# Side-chain swaps in a minibinder against a LytTR-type domain

The starting design is an 86-residue helical minibinder that lies across strands and loops of an HTH LytTR-type domain-containing protein from Paenibacillus. All structures and binding outcomes described here are computed predictions, not measurements.

Target sequence: MELLGVRVENGKPVGDFDTFSIDDLYFAEAFRPKANHILPLFHTRKGTFTVLTTLDEHYEAFKKYECIKLLDSSVFANIENIEYAKQDGRGAIVYFKDYPKPVYVSRDKKKYIRHLMTKSLL

Starting design: MSSEKLIKAAIKIIKKDPKKGSDKIVKELERFVKNIEIQFPDDSEELLKIIENAIEKLINKYSKYFTEKGLERLEKLKEEAEKLLQ

On binder helix 1, Leu6 and Ile13 rest against target Leu4, while lysines pair with target Glu2 and Asp16. Helix 2 sets Phe32 among target Leu4, Val6, Phe17 and Leu52. In the following loop, binder Phe40 meets a patch that includes target Pro13, Phe31 and Pro33, and helix 3 gathers Leu47, Ile50 and Ile51 around target Phe17. Each mutant is built from, and compared with, the best design so far, called the incumbent.

## K16M/R31A/F32I/E46S

The predicted affinity of K16M/R31A/F32I/E46S sinks far below that of the starting design. The swaps remove the binder's Lys16 salt bridge to target Glu2, its Arg31 side chain beside target Thr53 and its Phe32 ring. No reliable bound arrangement emerges, and these losses cannot be weighed separately.

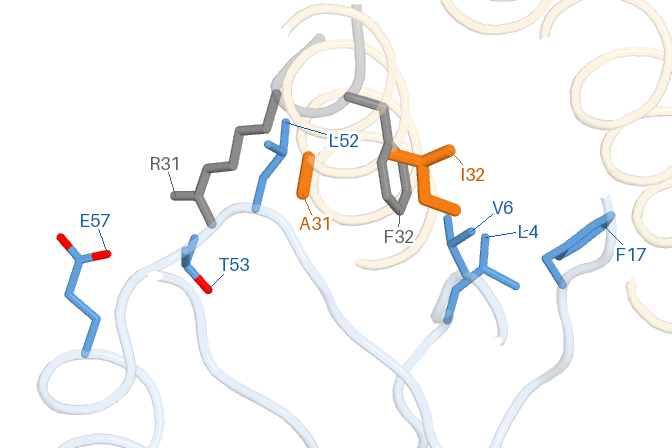
F32I and R31A near target Phe17, Leu52 and Thr53, with old side chains gray, new ones orange and target residues blue. Throughout, dashed lines are the polar contacts of just the one model drawn; the text counts only contacts that most of the models share.

## K24V/I38E/Q39I/I59L

The K24V/I38E/Q39I/I59L mutant gains predicted affinity and becomes the incumbent. Where binder Ile38 only grazes target Lys34, Glu38 makes a backbone hydrogen bond to it, and also hydrogen-bonds to and rests against target His37. Binder Ile39 gives up the glutamine's bond to that histidine and lies against target Pro33, His37 and Leu39.

Binder Val24 loses a hydrogen bond to the target Glu2 backbone, and position 59 stays off the interface. The gain therefore plausibly comes from pairing a polar residue 38 with a nonpolar residue 39, though neither swap is isolated.

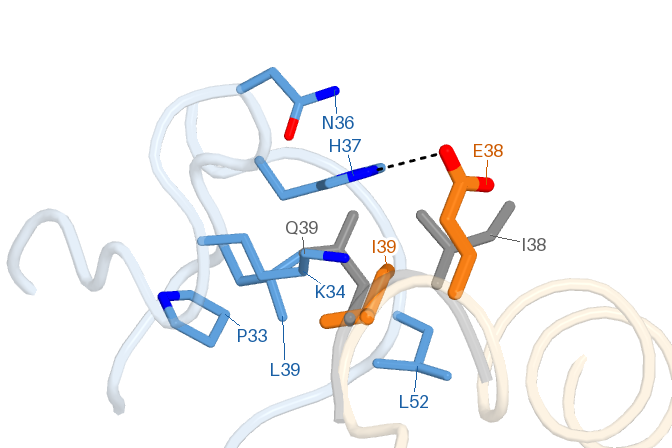
Q39I and I38E beside target Pro33, Lys34, His37 and Leu39.

## K12E/E38L

The modelled interaction of K12E/E38L loses much strength against the incumbent. Binder Leu38 still touches target His37, but the hydrogen bonds to target His37 and Lys34 disappear, suggesting that this loop favors a polar partner. Binder Glu12 keeps a hydrogen bond to target Thr19, although its reversed charge may also contribute to the loss.

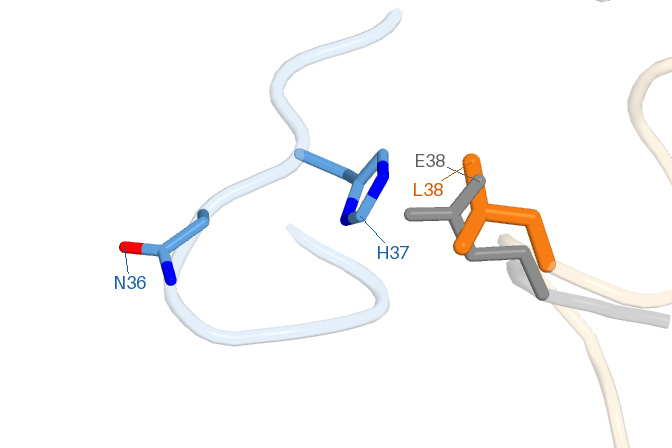
E38L beside target Asn36 and His37.

## A9F/I25V

In A9F/I25V, predicted recognition of the target is far poorer. Binder Ala9 sits against target Asp18, whereas Phe9 meets target Glu2, Leu3, Leu4 and Thr19. Binder Leu6 and the shortened residue 25 both lose touch with target Leu4, and binder Ser2 changes hydrogen-bond partner. The bulky ring may gain its contacts by displacing helix 1.

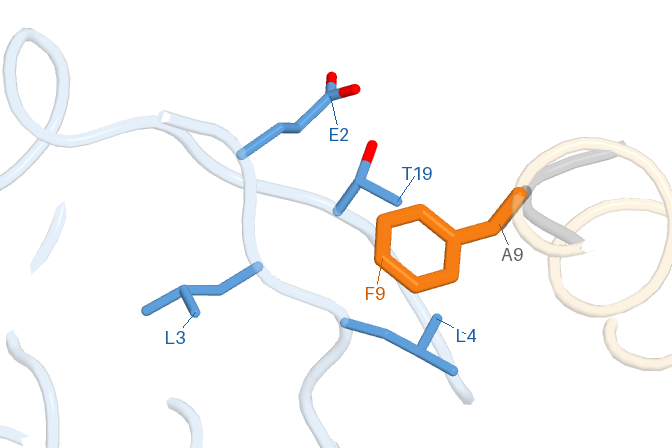
A9F near target Glu2, Leu3, Leu4 and Thr19, with the old binder overlaid on the new placement.

## F32R/E46L

F32R/E46L is predicted to be a far worse binder, with no dependable placement on the target. Binder Glu46 only brushes target Gly15, so the likelier cause is the charged arginine replacing Phe32 amid the target's nonpolar Val6, Phe17 and Leu52.

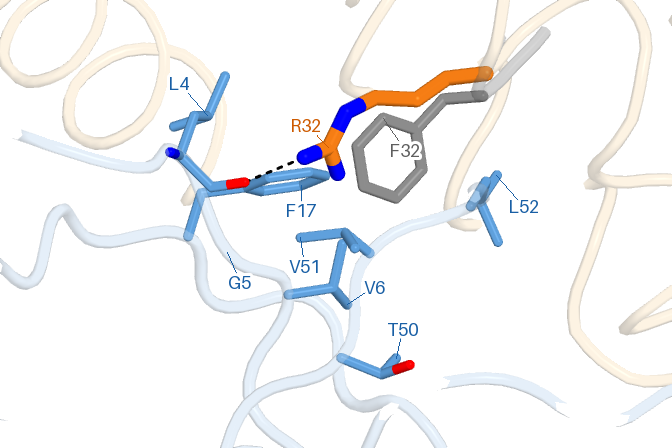
F32R among target Val6, Phe17 and Leu52.

## S2R/D43E

The computed effect of S2R/D43E on binding is positive, and both swaps are carried forward. Binder Ser2 hydrogen-bonds to the backbone of target Gly15; Arg2 bonds instead to that of target Val14 while lying against the glycine. Binder Glu43, a methylene longer than aspartate, keeps contact with target Pro13 and reaches target Lys12.

Longer side chains thus appear to cover this target loop more fully. Elsewhere, binder Ile13 gains contact with target Leu3, and binder Arg31 forms a salt bridge with target Glu57.

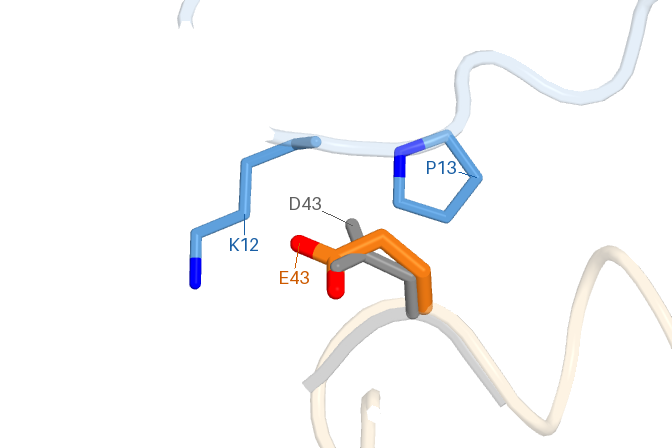
D43E beside target Lys12 and Pro13.

## E28K/I51A

The affinity of E28K/I51A is expected to fall below the incumbent's. Binder residue 28 remains peripheral, but Ala51 cannot reach target Phe17 as isoleucine does, and binder Phe32 loses target Val6. Thinner hydrophobic packing is a reasonable explanation, though the charge reversal cannot be excluded.

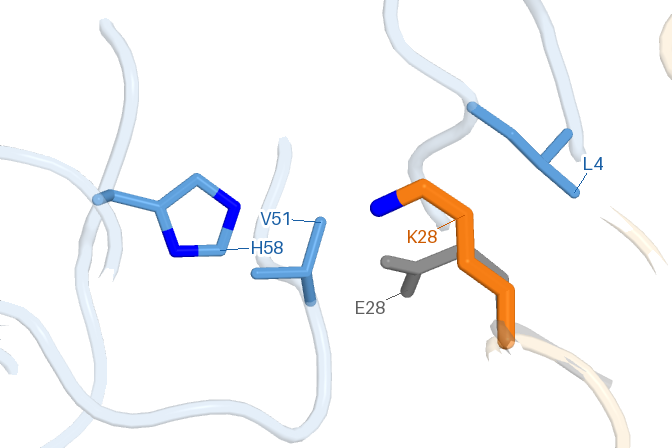
E28K near target Leu4, Val51 and His58.

## E28Q/K34N

The E28Q/K34N mutant roughly keeps its predicted affinity, and the incumbent stays. Binder residue 28 only skims the area around target Leu4, and binder residue 34 has no lasting contact before or after. A new salt bridge from binder Lys5 to target Asp18 brings no evident net benefit.

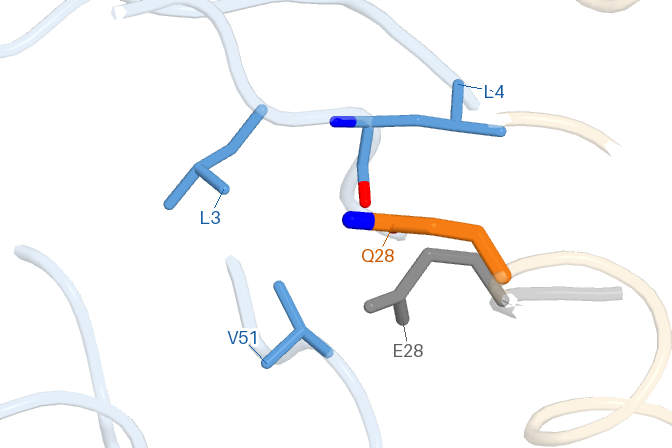
E28Q near target Leu3, Leu4 and Val51.

## R2L/L6M/I13V/F32Y

The interaction made by R2L/L6M/I13V/F32Y is computed to weaken. Binder Leu2 lacks the arginine's hydrogen bond, Met6 loses target Leu4, and the smaller Val13 retains only target Glu2. Binder Tyr32 holds target Phe17 and Leu52 but not Val6. Every swap sheds contact, so the cost may be shared.

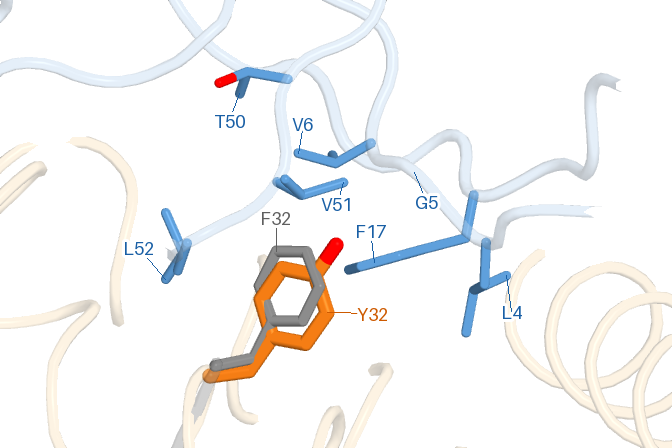
F32Y among target Val6, Phe17 and Leu52.

## R2L/L6Y/F40L/E43K

In R2L/L6Y/F40L/E43K, modelled recognition is much poorer, and no trustworthy complex forms. Possible causes include losing the binder's Phe40 ring from target Pro13, Phe31 and Pro33, and placing a positive charge at binder position 43 beside target Lys12.

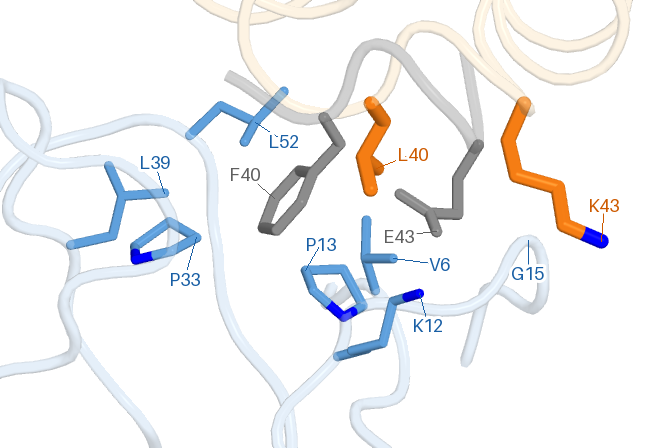
F40L and E43K near target Lys12, Pro13, Pro33 and Leu39.

## R2M/K12A/F32I/E43H

R2M/K12A/F32I/E43H yields a much worse predicted binder. Binder Met2 loses the bond to target Val14, and binder Ala12 gives up both a salt bridge to target Glu2 and a hydrogen bond to target Thr19. Binder Ile32 reaches only target Leu52, apparently too short to span the patch. Binder His43 keeps the glutamate's neighbors.

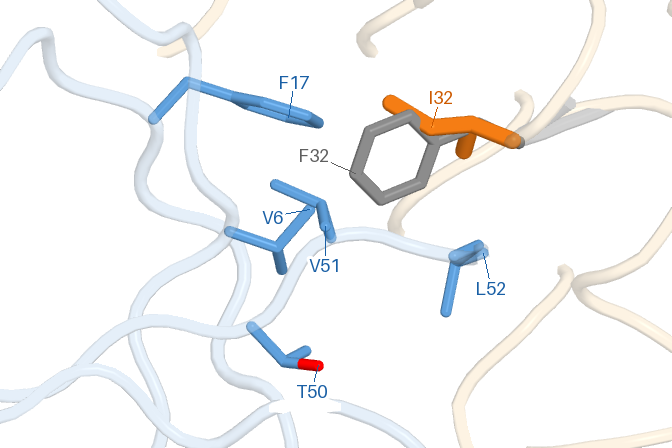
F32I among target Val6, Phe17 and Leu52.

## I13F/R31S/F32Q/E38N

The predicted effect of I13F/R31S/F32Q/E38N on binding is strongly negative. Despite its size, binder Phe13 touches only target Glu2, and neighboring binder Lys12 loses its salt bridge and hydrogen bond. Binder Gln32 loses target Val6. Hydrogen bonds from binder Ser31 to the target Leu52 backbone, and from binder Asn38 to target Lys34 and His37, apparently cannot compensate.

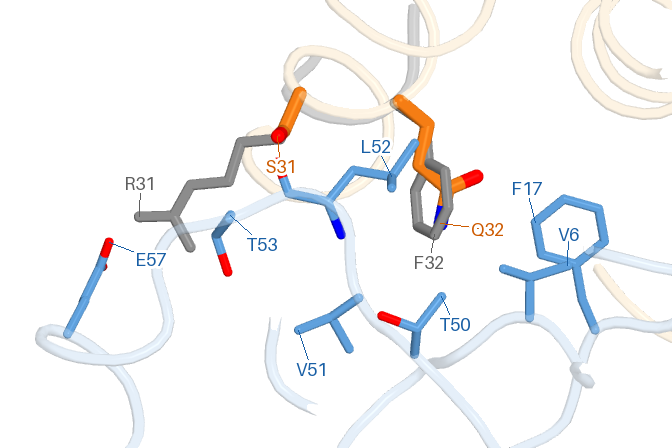
F32Q and R31S near target Val6, Phe17, Leu52 and Glu57.

## V26I/R31D

The predicted affinity of V26I/R31D stays about level with the incumbent's, and the swaps are not kept. Binder position 26 remains off the interface. Binder Asp31 gives up the salt bridge to target Glu57 and scarcely meets target Thr53. That bridge seems dispensable, although a new one between binder Lys5 and target Asp18 may offset its loss.

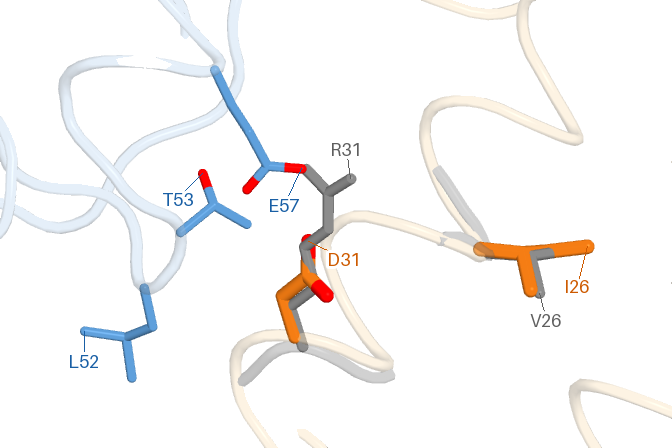
R31D and V26I shown with target Leu52, Thr53 and Glu57.

## I25T/F32E/E43K/I50F

The I25T/F32E/E43K/I50F mutant loses much of its predicted affinity and cannot be placed reliably. Burying binder Glu32 in a nonpolar patch is probably costly. Binder Lys43 might also repel target Lys12, and binder Phe50 might crowd target Gly15 and Phe17.

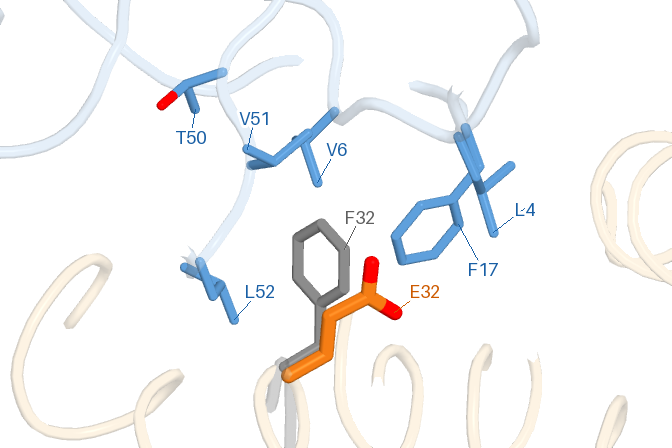
F32E among target Val6, Phe17 and Leu52.

## R31K/E43F

The modelled interaction of R31K/E43F is weaker than the incumbent's. Binder Lys31 keeps target Thr53 but loses the bridge to target Glu57, a loss tolerated in V26I/R31D. Suspicion therefore falls on binder Phe43, yet it still meets target Lys12 and Pro13, so the contacts leave the decline unexplained.

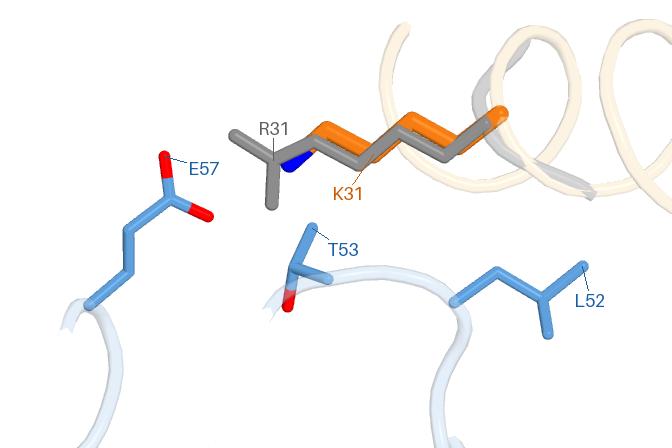
R31K near target Leu52, Thr53 and Glu57.

## R31N/E46Y

In R31N/E46Y, predicted recognition is essentially intact, and the incumbent stands. Binder Asn31 touches target Thr53 without a salt bridge, while binder Asn35 gains a hydrogen bond to the target Leu52 backbone. Binder Tyr46, like the glutamate, hardly engages target Val14 and Gly15.

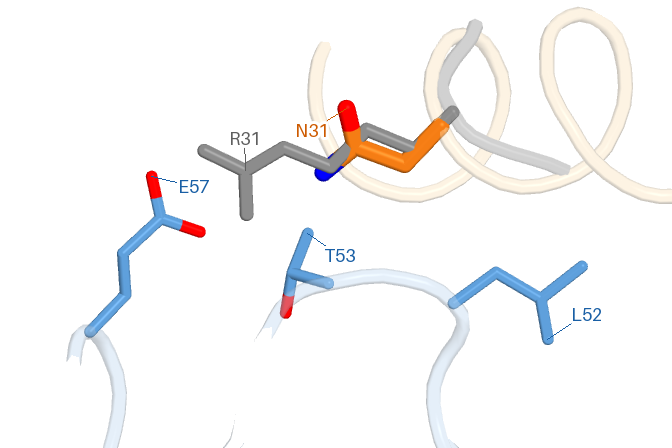
R31N near target Leu52, Thr53 and Glu57.

## R2Q/R31Y/I36T/L47W

R2Q/R31Y/I36T/L47W is expected to bind far worse. Binder Gln2 bonds to the backbone of target Gly15 instead of Val14, and binder Tyr31 lies against target Leu52 and Thr53. Binder Trp47 spreads beyond the leucine's footprint onto target Val6, Val14 and Gly15. However, binder Thr36 loses target Leu52, and binder Phe40 loses target Phe31 and Pro33. The large indole may pry neighboring contacts apart.

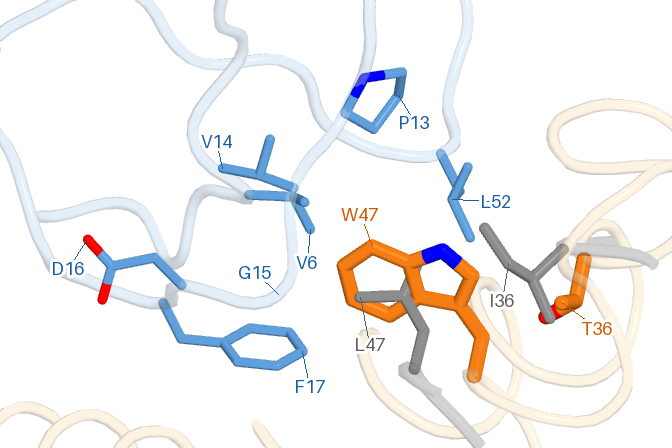
L47W and I36T near target Val6, Pro13, Phe17 and Leu52.

## The design carrying S2R/K24V/I38E/Q39I/D43E/I59L

The best design overall combines K24V/I38E/Q39I/I59L with S2R/D43E. Its modelled interface is well defined, and it is predicted to bind far better than the starting design.

Final design: MRSEKLIKAAIKIIKKDPKKGSDVIVKELERFVKNIEEIFPDESEELLKIIENAIEKLLNKYSKYFTEKGLERLEKLKEEAEKLLQ

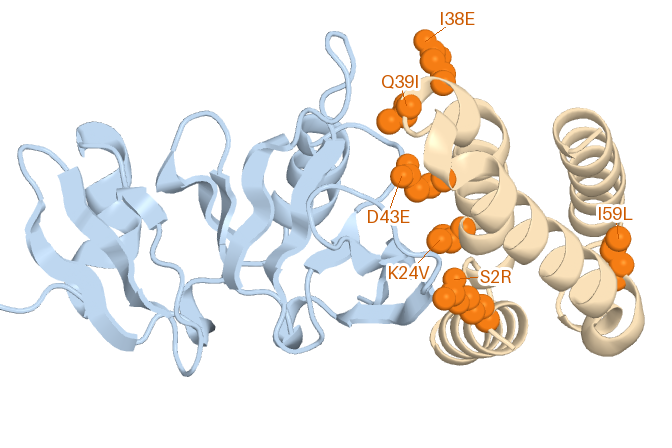
The final complex, with the target pale blue, the binder pale orange and side chains that differ from the start as orange spheres.

## What the target wants from a binder

The predictions favor a hydrophobic center, with binder Phe32 spanning target Val6, Phe17 and Leu52, and binder Phe40 against target Pro13, Phe31 and Pro33. The binder's aliphatic Leu6, Ile13, Ile36, Leu47, Ile50 and Ile51 extend this surface. Every mutant replacing Phe32 fares worse, although swaps always come in groups, so individual preferences remain inferences.

At the rim, the predictions favor a hydrogen-bonding glutamate at binder position 38 beside a nonpolar residue 39, and the long Arg2 and Glu43 along the target loop from Lys12 to Gly15. They also favor keeping binder Lys12 and Lys16 near target Glu2. Binder positions 26, 28, 31, 34 and 46 tolerate at least some change.

The predictions disfavor charge or loss of the ring at binder position 32, smaller side chains in the hydrophobic contacts, and bulky aromatics at binder positions 9, 13 and 47, where added size comes with lost contacts nearby.